The target is the PTS sugar transporter subunit IIB from Gemmatimonadota.

Target sequence: MMPIELFRIDERLLHGQVVVGWGERLGLSYYVVVDDDLAESDWEQELYAGGLPAGAEAYFLSEAEAARRFRQLDGRPGAGALLARTTAAMRRVAETGVLSGRTVNVGCLGATPGRRRSLDYVYLSPAEAADLRALAERVLRVEARDVPSAQAVALDRLLEDFDA

Starting minibinder: SAEEAIREGRALHVQLKAYKAMSAEEQRQHRDGLLAKIRAWGEANPGNKRAQENKNILLNLVDLYLQQAEEEAARQ

The predicted pose of the binder on its target:
């Protein structure tokens, strides 16, 4: 049994597409939020948690803590999500081996200098494209979906304009 | 500085917590003022992505808390 059902890269972390869209569709009761800065900021953790539905739990962990505690968190009752803000953060978690056999979802990565558009909701720099290729060597699959009803976009299509 | 922006955001969060403790009627009275403060903070920090995301969350919570307070009041 693998209670963590969603592994998502999303620079906004906990927002409506995640909490309402994915959370309601998958019946998520806990969220593992992986971000080194947020792990040390109690007041920002309170902000992110403030929009969760009643009874839902959030864990705000560093990358190292997420990897160390992964098996415990993936063994608890309920259905969970693991969220990372960046492609690099998710790649580093995957490099520990804990994400073997999992599908990683590329969610919201917005327009920013140095990124170019791949999808309406996914903009990537060359470094981020390289992160996703490296991530794909450590997991079952990397694909983009903004919401649960959307058709998944395969990594090859997502990165077609990003040649190594 | 980026650190100063984050400390200012923490102060807004303190104000948000006080707002959450208000009745629905009190929240309706204070809503627009709090939203204006949060927006002004965001406008003062346009290149700070961390502050911009915190601003978005703060704005959402102001209205979420009012919605919740109004729903509770309707239930008696």
């Amino acid at each position: 049994m693998m209670p963590i059902e969603l592994f998502r890269i999303d620079e906004r972390l906990l927002h409506g597409q995640v909490v309402v869209g994915w959370g309601e569709r998958l019946g998520l009761s806990y969220y593992v939020v992986v971000d080194d800065d947020l792990a040390e900021s109690d007041w920002e953790q309170e902000l992110y948690a403030g929009g969760l539905p009643a009874g839902a739990e959030a864990y705000f962990l560093s990358e190292a803590e997420a990897a160390r505690r992964f098996r415990q968190l993936d063994g608890r009752p309920g259905a969970g999500a693991l969220l990372a803000r960046t492609t690099a953060a998710m790649r580093r978690v995957a490099e520990t081996g804990v994400l073997s056999g999992r599908t990683v979802n590329v969610g919201c990565l917005g327009a920013t200098p140095g990124r170019r558009r791949s999808l309406d909701y996914v903009y990537l720099s060359p470094a981020e494209a390289a992160d996703l290729r490296a991530l794909a060597e450590r997991v079952l699959r990397v694909e983009a979906r903004d919401v649960p009803s959307a058709q998944a976009v395969a990594l090859d299509r997502l990165l077609e304009d990003f040649d190594a | 500085s980026a650190e100063e922006a984050i400390r200012e955001g923490r102060a807004l969060h303190v104000q948000l917590k006080a707002y959450k403790a208000m009745s629905a009627e009190e929240q309706r009275q204070h809503r627009d003022g709090l939203l204006a403060k949060i927006r002004a903070w965001g406008e003062a920090n346009p290149g700070n992505k961390r502050a911009q995301e915190n601003k978005n969350i703060l704005l959402n919570l102001v209205d979420l808390y009012l919605q919740q307070a109004e729903e509770e009041a309707a239930r008696q």

All structures and mutational effects described here come from computation, and none has been measured.

## I6V+R50H

In the starting binder, the first baseline, Ile6 on helix 1 grazes target Trp43, and Arg50 on helix 3 forms a salt bridge with target Glu44. The double mutant is predicted to bind far worse and is set aside. It cannot be placed reliably on the target. Losing the salt bridge is a plausible cause, since histidine is shorter and mostly neutral, but neither mutation is tested alone.

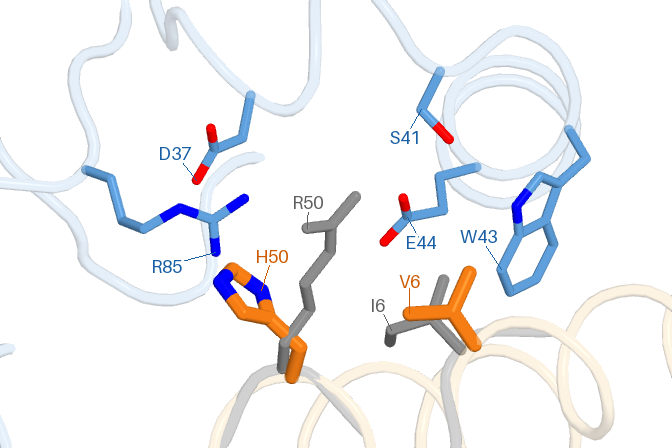
I6V+R50H laid onto the baseline pose, with old side chains in gray, new ones in orange, and target residues including Trp43 and Glu44 in blue. Dashes in these pictures mark polar contacts in a single prediction; some don't hold up in repeat predictions, and the text doesn't count them.

## G9Y

Tyrosine replaces Gly9 of helix 1, which makes only glancing contact with target Trp43. The mutant ranks far lower. Tyr9 packs against target Trp43 and Leu47, but binder His13 loses both of those contacts, and binder Lys17 loses its salt bridge to target Glu46. The ring appears to crowd out existing interactions.

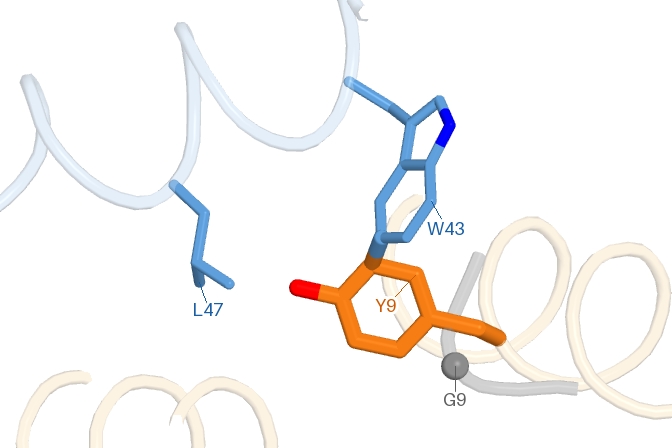
G9Y beside target Trp43 and Leu47.

## E53H

Glu53 on helix 3, salt-bridged to target Arg12, becomes histidine. Predicted binding is essentially unchanged, and the baseline stays. The pose shifts, leaving His53 with only marginal contacts. Binder Lys49 loses its polar links, while binder His13 and Lys20 gain hydrogen bonds to target Trp43 and the Gly50 backbone, respectively. Gains and losses may cancel.

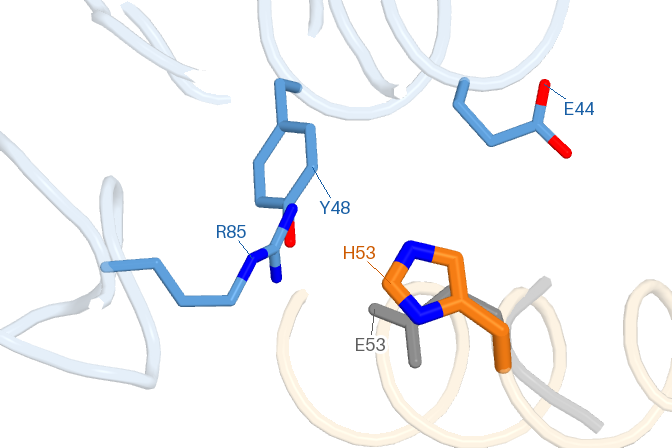
E53H near target Glu44, Tyr48 and Arg85, with the old binder laid onto the new pose.

## K49Q

Binder Lys49 pairs with target Glu11 and hydrogen-bonds to Thr112, but also lies near the like charge of target Arg115. With glutamine here, the design ranks about the same and is not adopted. Gln49 has no lasting contact, so relief from repulsion may offset the lost attractions.

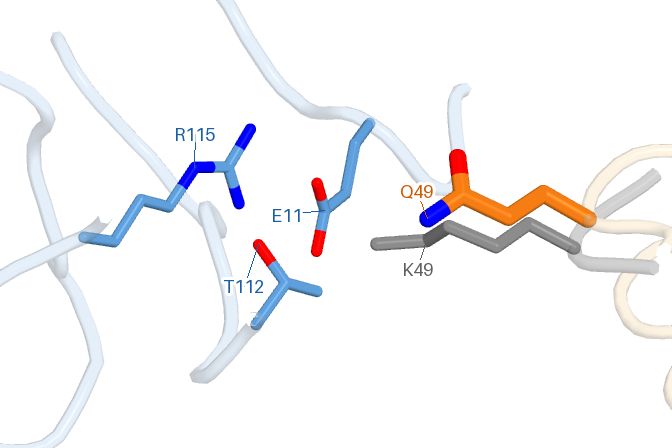
K49Q with target Glu11, Thr112 and Arg115.

## N60E

Asn60 on helix 3, which has no consistent partner on the target, changes to glutamate. This mutation is predicted to boost binding greatly and enters the baseline. Yet Glu60 only brushes target Gly16, and binder Leu61 loses its packing on target Leu47. The contacts in this model do not explain the gain.

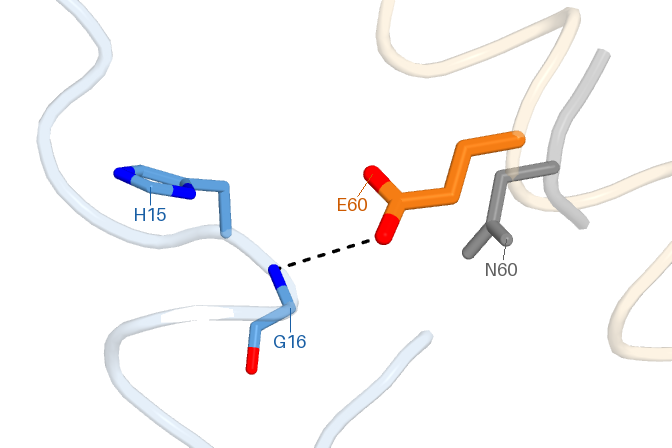
N60E near target His15 and Gly16.

## G9W+K49Q

In the new baseline, binder Gly9 and Lys49 lightly touch target Trp43 and Thr112, respectively. Mutating both gives what is expected to be a much weaker binder, with no dependable pose. K49Q was neutral earlier, so suspicion falls on tryptophan, which, like tyrosine, probably needs more room than position 9 offers.

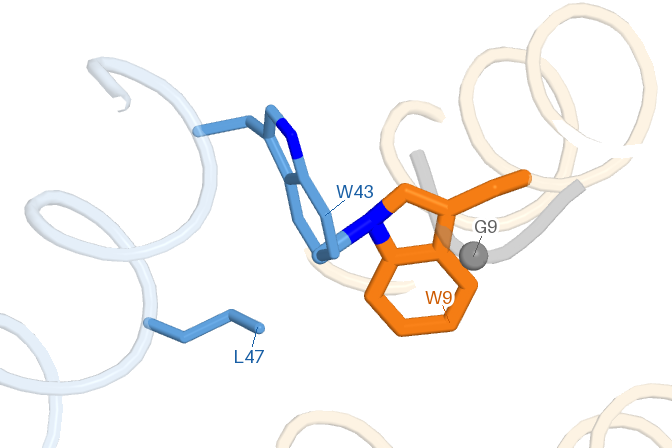
G9W with target Trp43 and Leu47.

## R10K+I57V

Arg10 on helix 1 rests against target Trp43, and Ile57 on helix 3 against target Leu47 and Tyr48. The mutant is predicted to bind better and becomes the baseline. Both smaller residues keep those contacts. Elsewhere, binder Arg50 gains a hydrogen bond to the target's Asp37 backbone and binder Glu53 a salt bridge to target Arg85, while binder Ile6 eases off Trp43. Trimming the side chains may let the helices settle differently, though neither mutation can be credited alone.

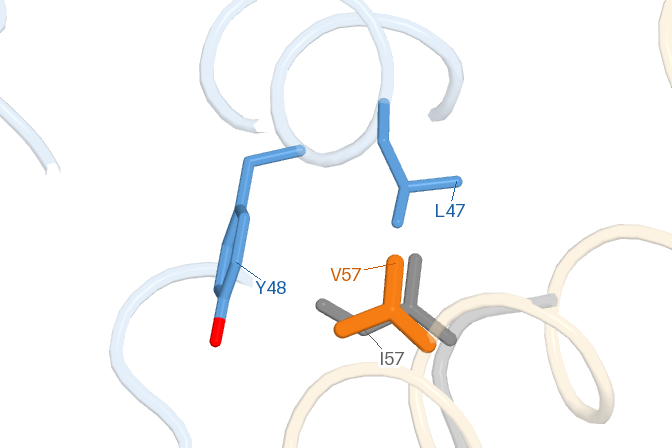
I57V against target Leu47 and Tyr48.

## K17L

Leucine replaces Lys17, the helix 1 residue that forms a salt bridge with target Glu46. The ranking hardly moves, and lysine is retained. Leu17 makes no persistent contact, which suggests that the bridge contributes little, as is common for ion pairs exposed to water.

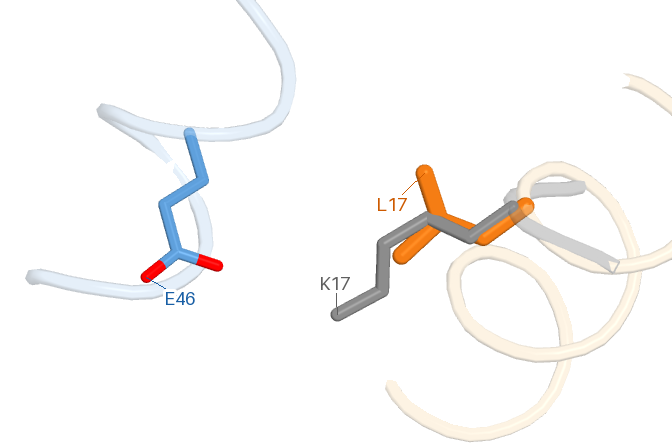
K17L opposite target Glu46.

## K10R+E53D

Binder Lys10 lies against target Trp43, while binder Glu53 packs and pairs with target Arg85. The mutant is expected to bind about as well as the baseline, which stands. Arg10 still covers Trp43, and the shorter Asp53 still reaches Arg85. Both positions seem to tolerate conservative exchanges.

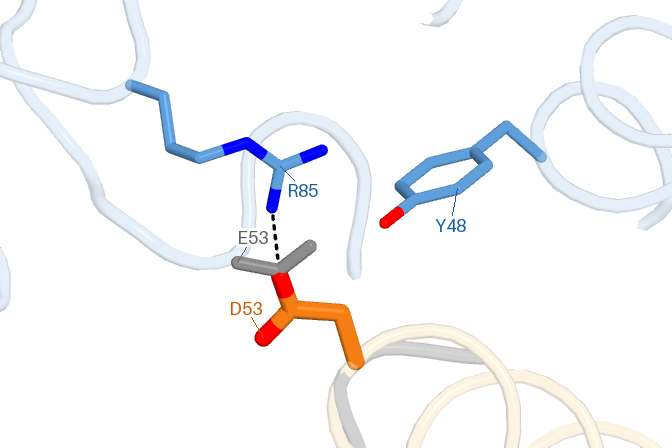
E53D with target Tyr48 and Arg85.

## I6Y

Binder Ile6, only just in contact with target Trp43, becomes tyrosine. The mutant ranks level with the baseline and is not kept. Tyr6 packs against Trp43 and hydrogen-bonds to it and to target Ser41. However, binder Arg50 loses its bond to the target's Asp37 backbone, and binder Glu60 loses a salt bridge that it makes with target Arg12 in the current baseline. The new contacts apparently just replace the old.

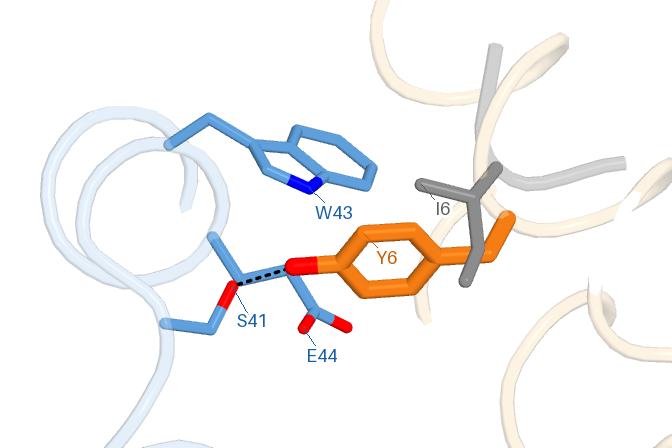
I6Y beside target Ser41, Trp43 and Glu44.

## H13F+E53R

His13 on helix 1 sits against target Trp43, Glu46 and Leu47, and binder Glu53 pairs with target Arg85. Changing both has little predicted effect, so neither mutation is carried forward. Phe13 keeps the same neighbors, and Arg53 packs against Arg85 despite their like charges. Together with E53H, this suggests that the charge at position 53 matters little.

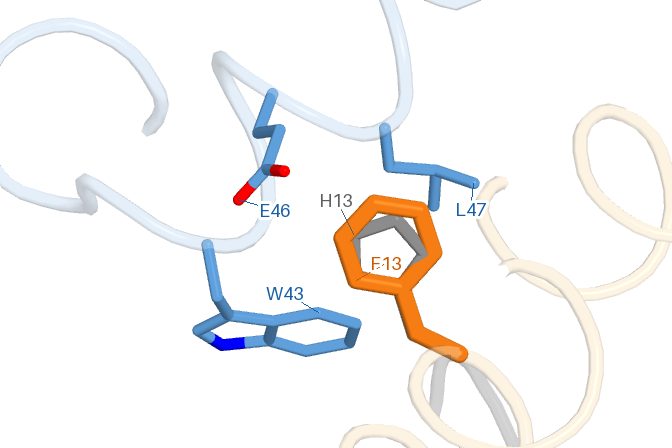
H13F among target Trp43, Glu46 and Leu47.

## R50Y+N54I

Binder Arg50 forms salt bridges with target Asp37 and Glu44. One helical turn along, Asn54 hydrogen-bonds to Glu44 and touches target Leu47. This pair of mutations is predicted to diminish binding sharply. Tyr50 scarcely reaches Glu44, and Ile54 packs against target Trp43, Glu44 and Leu47 without a hydrogen bond. The likely cost is an acidic patch deprived of its polar partners.

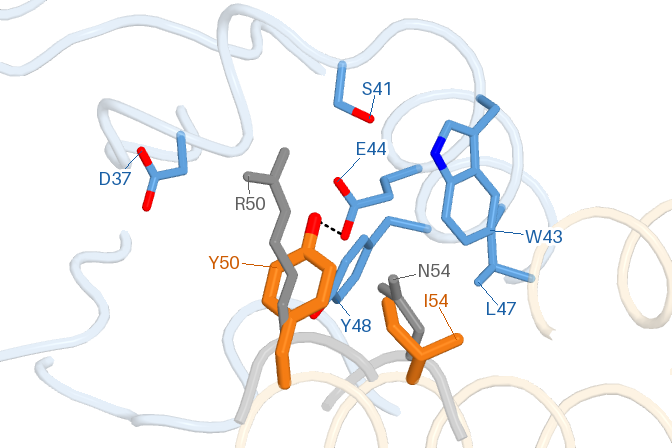
R50Y+N54I around target Asp37, Trp43, Glu44 and Leu47.

## V57Q+E60M

Binder Val57 packs against target Leu47 and Tyr48. In this baseline, binder Glu60 pairs with target Arg12, rests on His15 and hydrogen-bonds to the Gly16 backbone. The mutant ranks far lower. Gln57 keeps the packing and adds a hydrogen bond to the target's Leu14 backbone, but Met60 merely skims target Gly51. Both the missing carboxylate and a polar amide in a hydrophobic site could contribute.

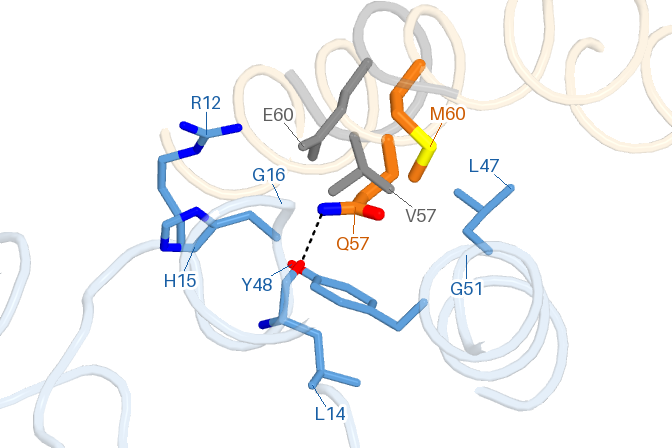
V57Q+E60M with target Arg12, Leu14, Gly16, Leu47 and Tyr48.

## V57W+E60T

The same binder positions, facing target Leu47 and Tyr48 and the Arg12 region, now take tryptophan and threonine. A much weaker binder is expected. Trp57 spreads over target His15, Leu47, Tyr48 and Gly51, while Thr60 finds no stable partner. The broader packing apparently cannot replace the glutamate's interactions, and the bulk may itself be harmful.

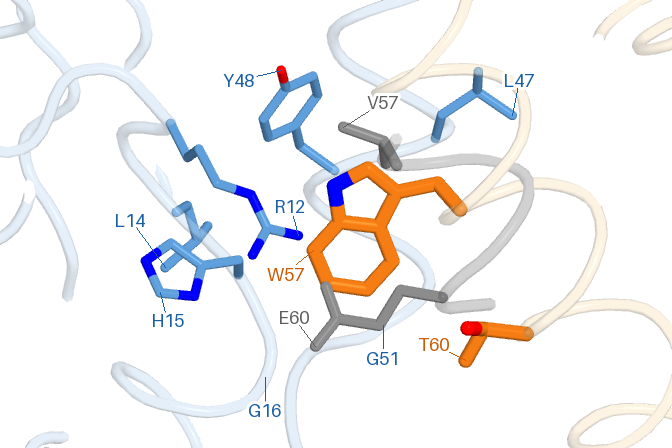
V57W+E60T with target Arg12, His15, Leu47, Tyr48 and Gly51.

## K10I+E60N

Binder Lys10, against target Trp43, becomes isoleucine, and Glu60, which engages target Arg12, His15 and Gly16, returns to asparagine. The mutant is predicted to bind worse. Ile10 still meets Trp43, whereas Asn60 holds none of the glutamate's contacts. Given the effect of N60E alone, position 60 is the likelier cause.

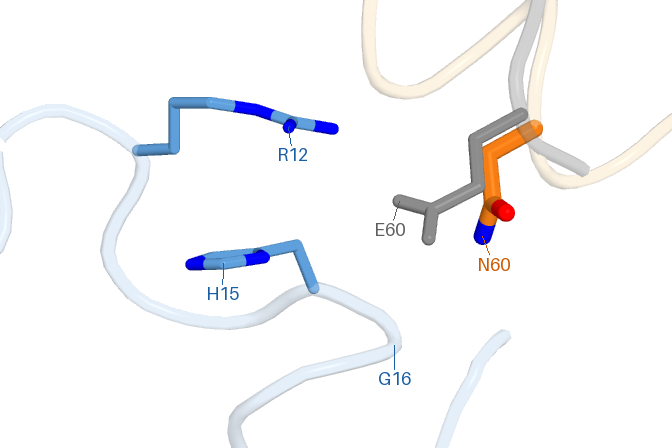
E60N near target Arg12, His15 and Gly16.

## N54H

Histidine replaces binder Asn54, which hydrogen-bonds to target Glu44 and packs against it and Leu47. This single mutation is predicted to diminish binding greatly. His54 preserves those contacts and also reaches target Trp43, but binder His13 loses its packing on Trp43, and binder Arg50 loses its packing and backbone hydrogen bond at target Asp37. The ring probably disturbs its neighbors even while supplying the hydrogen bond.

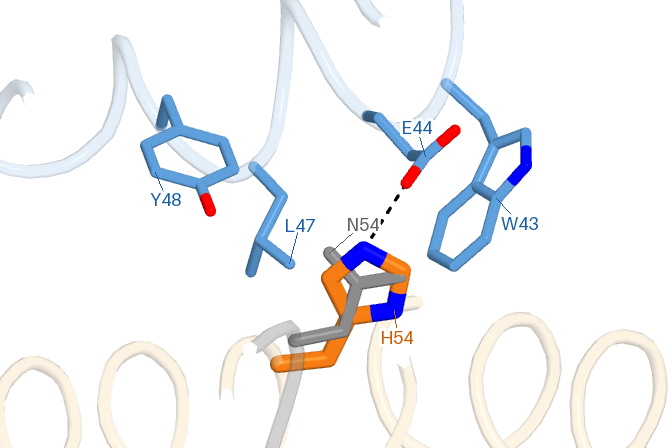
N54H among target Trp43, Glu44, Leu47 and Tyr48.

## V57W+Y65N

Binder Val57 contacts target Leu47 and Tyr48, and Tyr65, farther along helix 3, lies on target Gly50 and hydrogen-bonds to its backbone. The mutant ranks far below the baseline. Trp57 again packs widely, adding a hydrogen bond to the Leu47 backbone, while Asn65 loses contact and binder Arg50 loses its salt bridge to target Asp37. Both Trp57 mutants fare poorly, hinting at crowding, though each carries a second mutation.

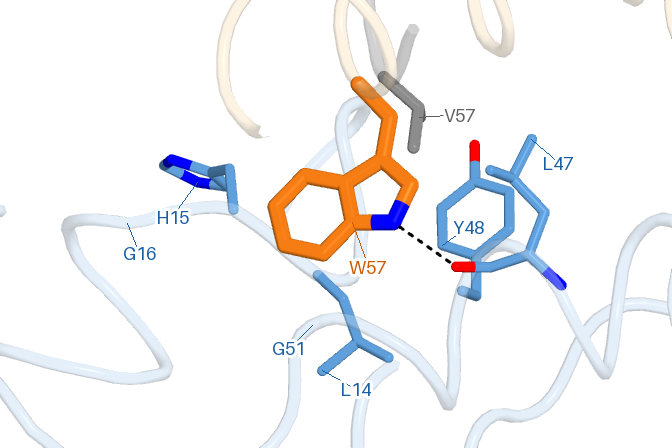
V57W against target His15, Leu47, Tyr48 and Gly51.

## I6K+L58P

Binder Ile6 sits at the edge of target Trp43, and Leu58, within helix 3, packs against target Leu47. The mutant is expected to be a far weaker binder, and no reliable complex emerges. Proline lacks the backbone NH that a helix needs, so L58P probably distorts helix 3, although I6K may share the blame.

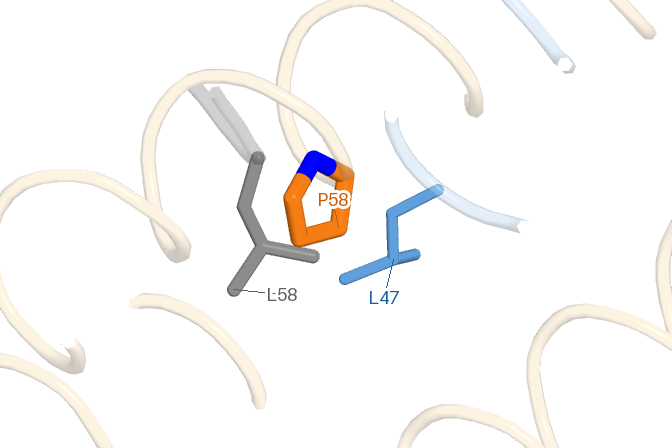
L58P beside target Leu47.

## H13F+N54S

Binder His13 touches target Trp43, Glu46 and Leu47, while binder Asn54 packs against target Glu44 and Leu47 and hydrogen-bonds to the former. The mutant is predicted to bind worse. Phe13 retains the histidine's contacts, whereas Ser54 keeps the hydrogen bond but loses the packing. Since H13F was tolerated in another pairing, serine's small size is the more probable cause.

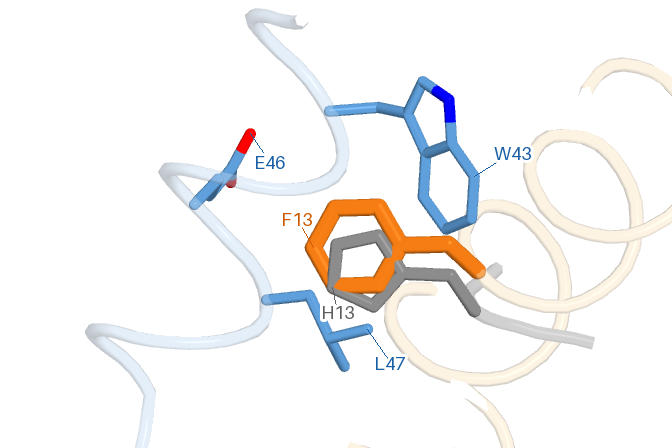
H13F with target Trp43, Glu46 and Leu47.

## What the target wants from a binder

The best design of the series is R10K+I57V+N60E, which has a confidently modelled interface and is predicted to bind far better than the start.

Its sequence: SAEEAIREGKALHVQLKAYKAMSAEEQRQHRDGLLAKIRAWGEANPGNKRAQENKNVLLELVDLYLQQAEEEAARQ

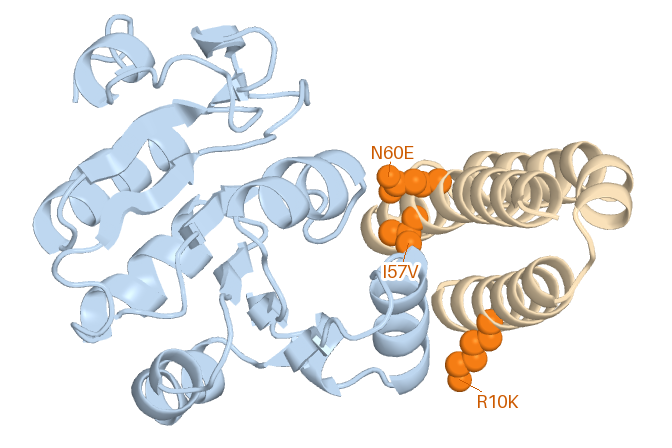
The final complex, with the target in pale blue, the binder in pale orange and the side chains of R10K+I57V+N60E as orange spheres.

The predictions favor an unbroken helix 3 that combines fitted polar groups with modest hydrophobic ones. They prefer glutamate at binder position 60, facing target Arg12, His15 and Gly16, and asparagine at 54, where both larger and smaller hydrogen-bonding partners for target Glu44 rank lower. On the evidence of double mutants, they also favor arginine at 50 for target Asp37 and Glu44, and a compact aliphatic residue at 57 for target Leu47 and Tyr48. Binder Leu58, Leu61, Leu64 and Tyr65 extend the packing across target Leu47, Gly50 and Gly51.

Helix 1 covers target Trp43, with lysine or arginine at position 10, histidine or phenylalanine at 13, and glycine leaving room at 9. Binder positions 17, 49 and 53 appear forgiving despite their salt bridges. The changes to avoid are large rings at 9 and probably 57, proline within helix 3, and loss of the polar side chains at 50, 54 and 60. Added contacts bring no predicted benefit in these mutants when they displace established ones.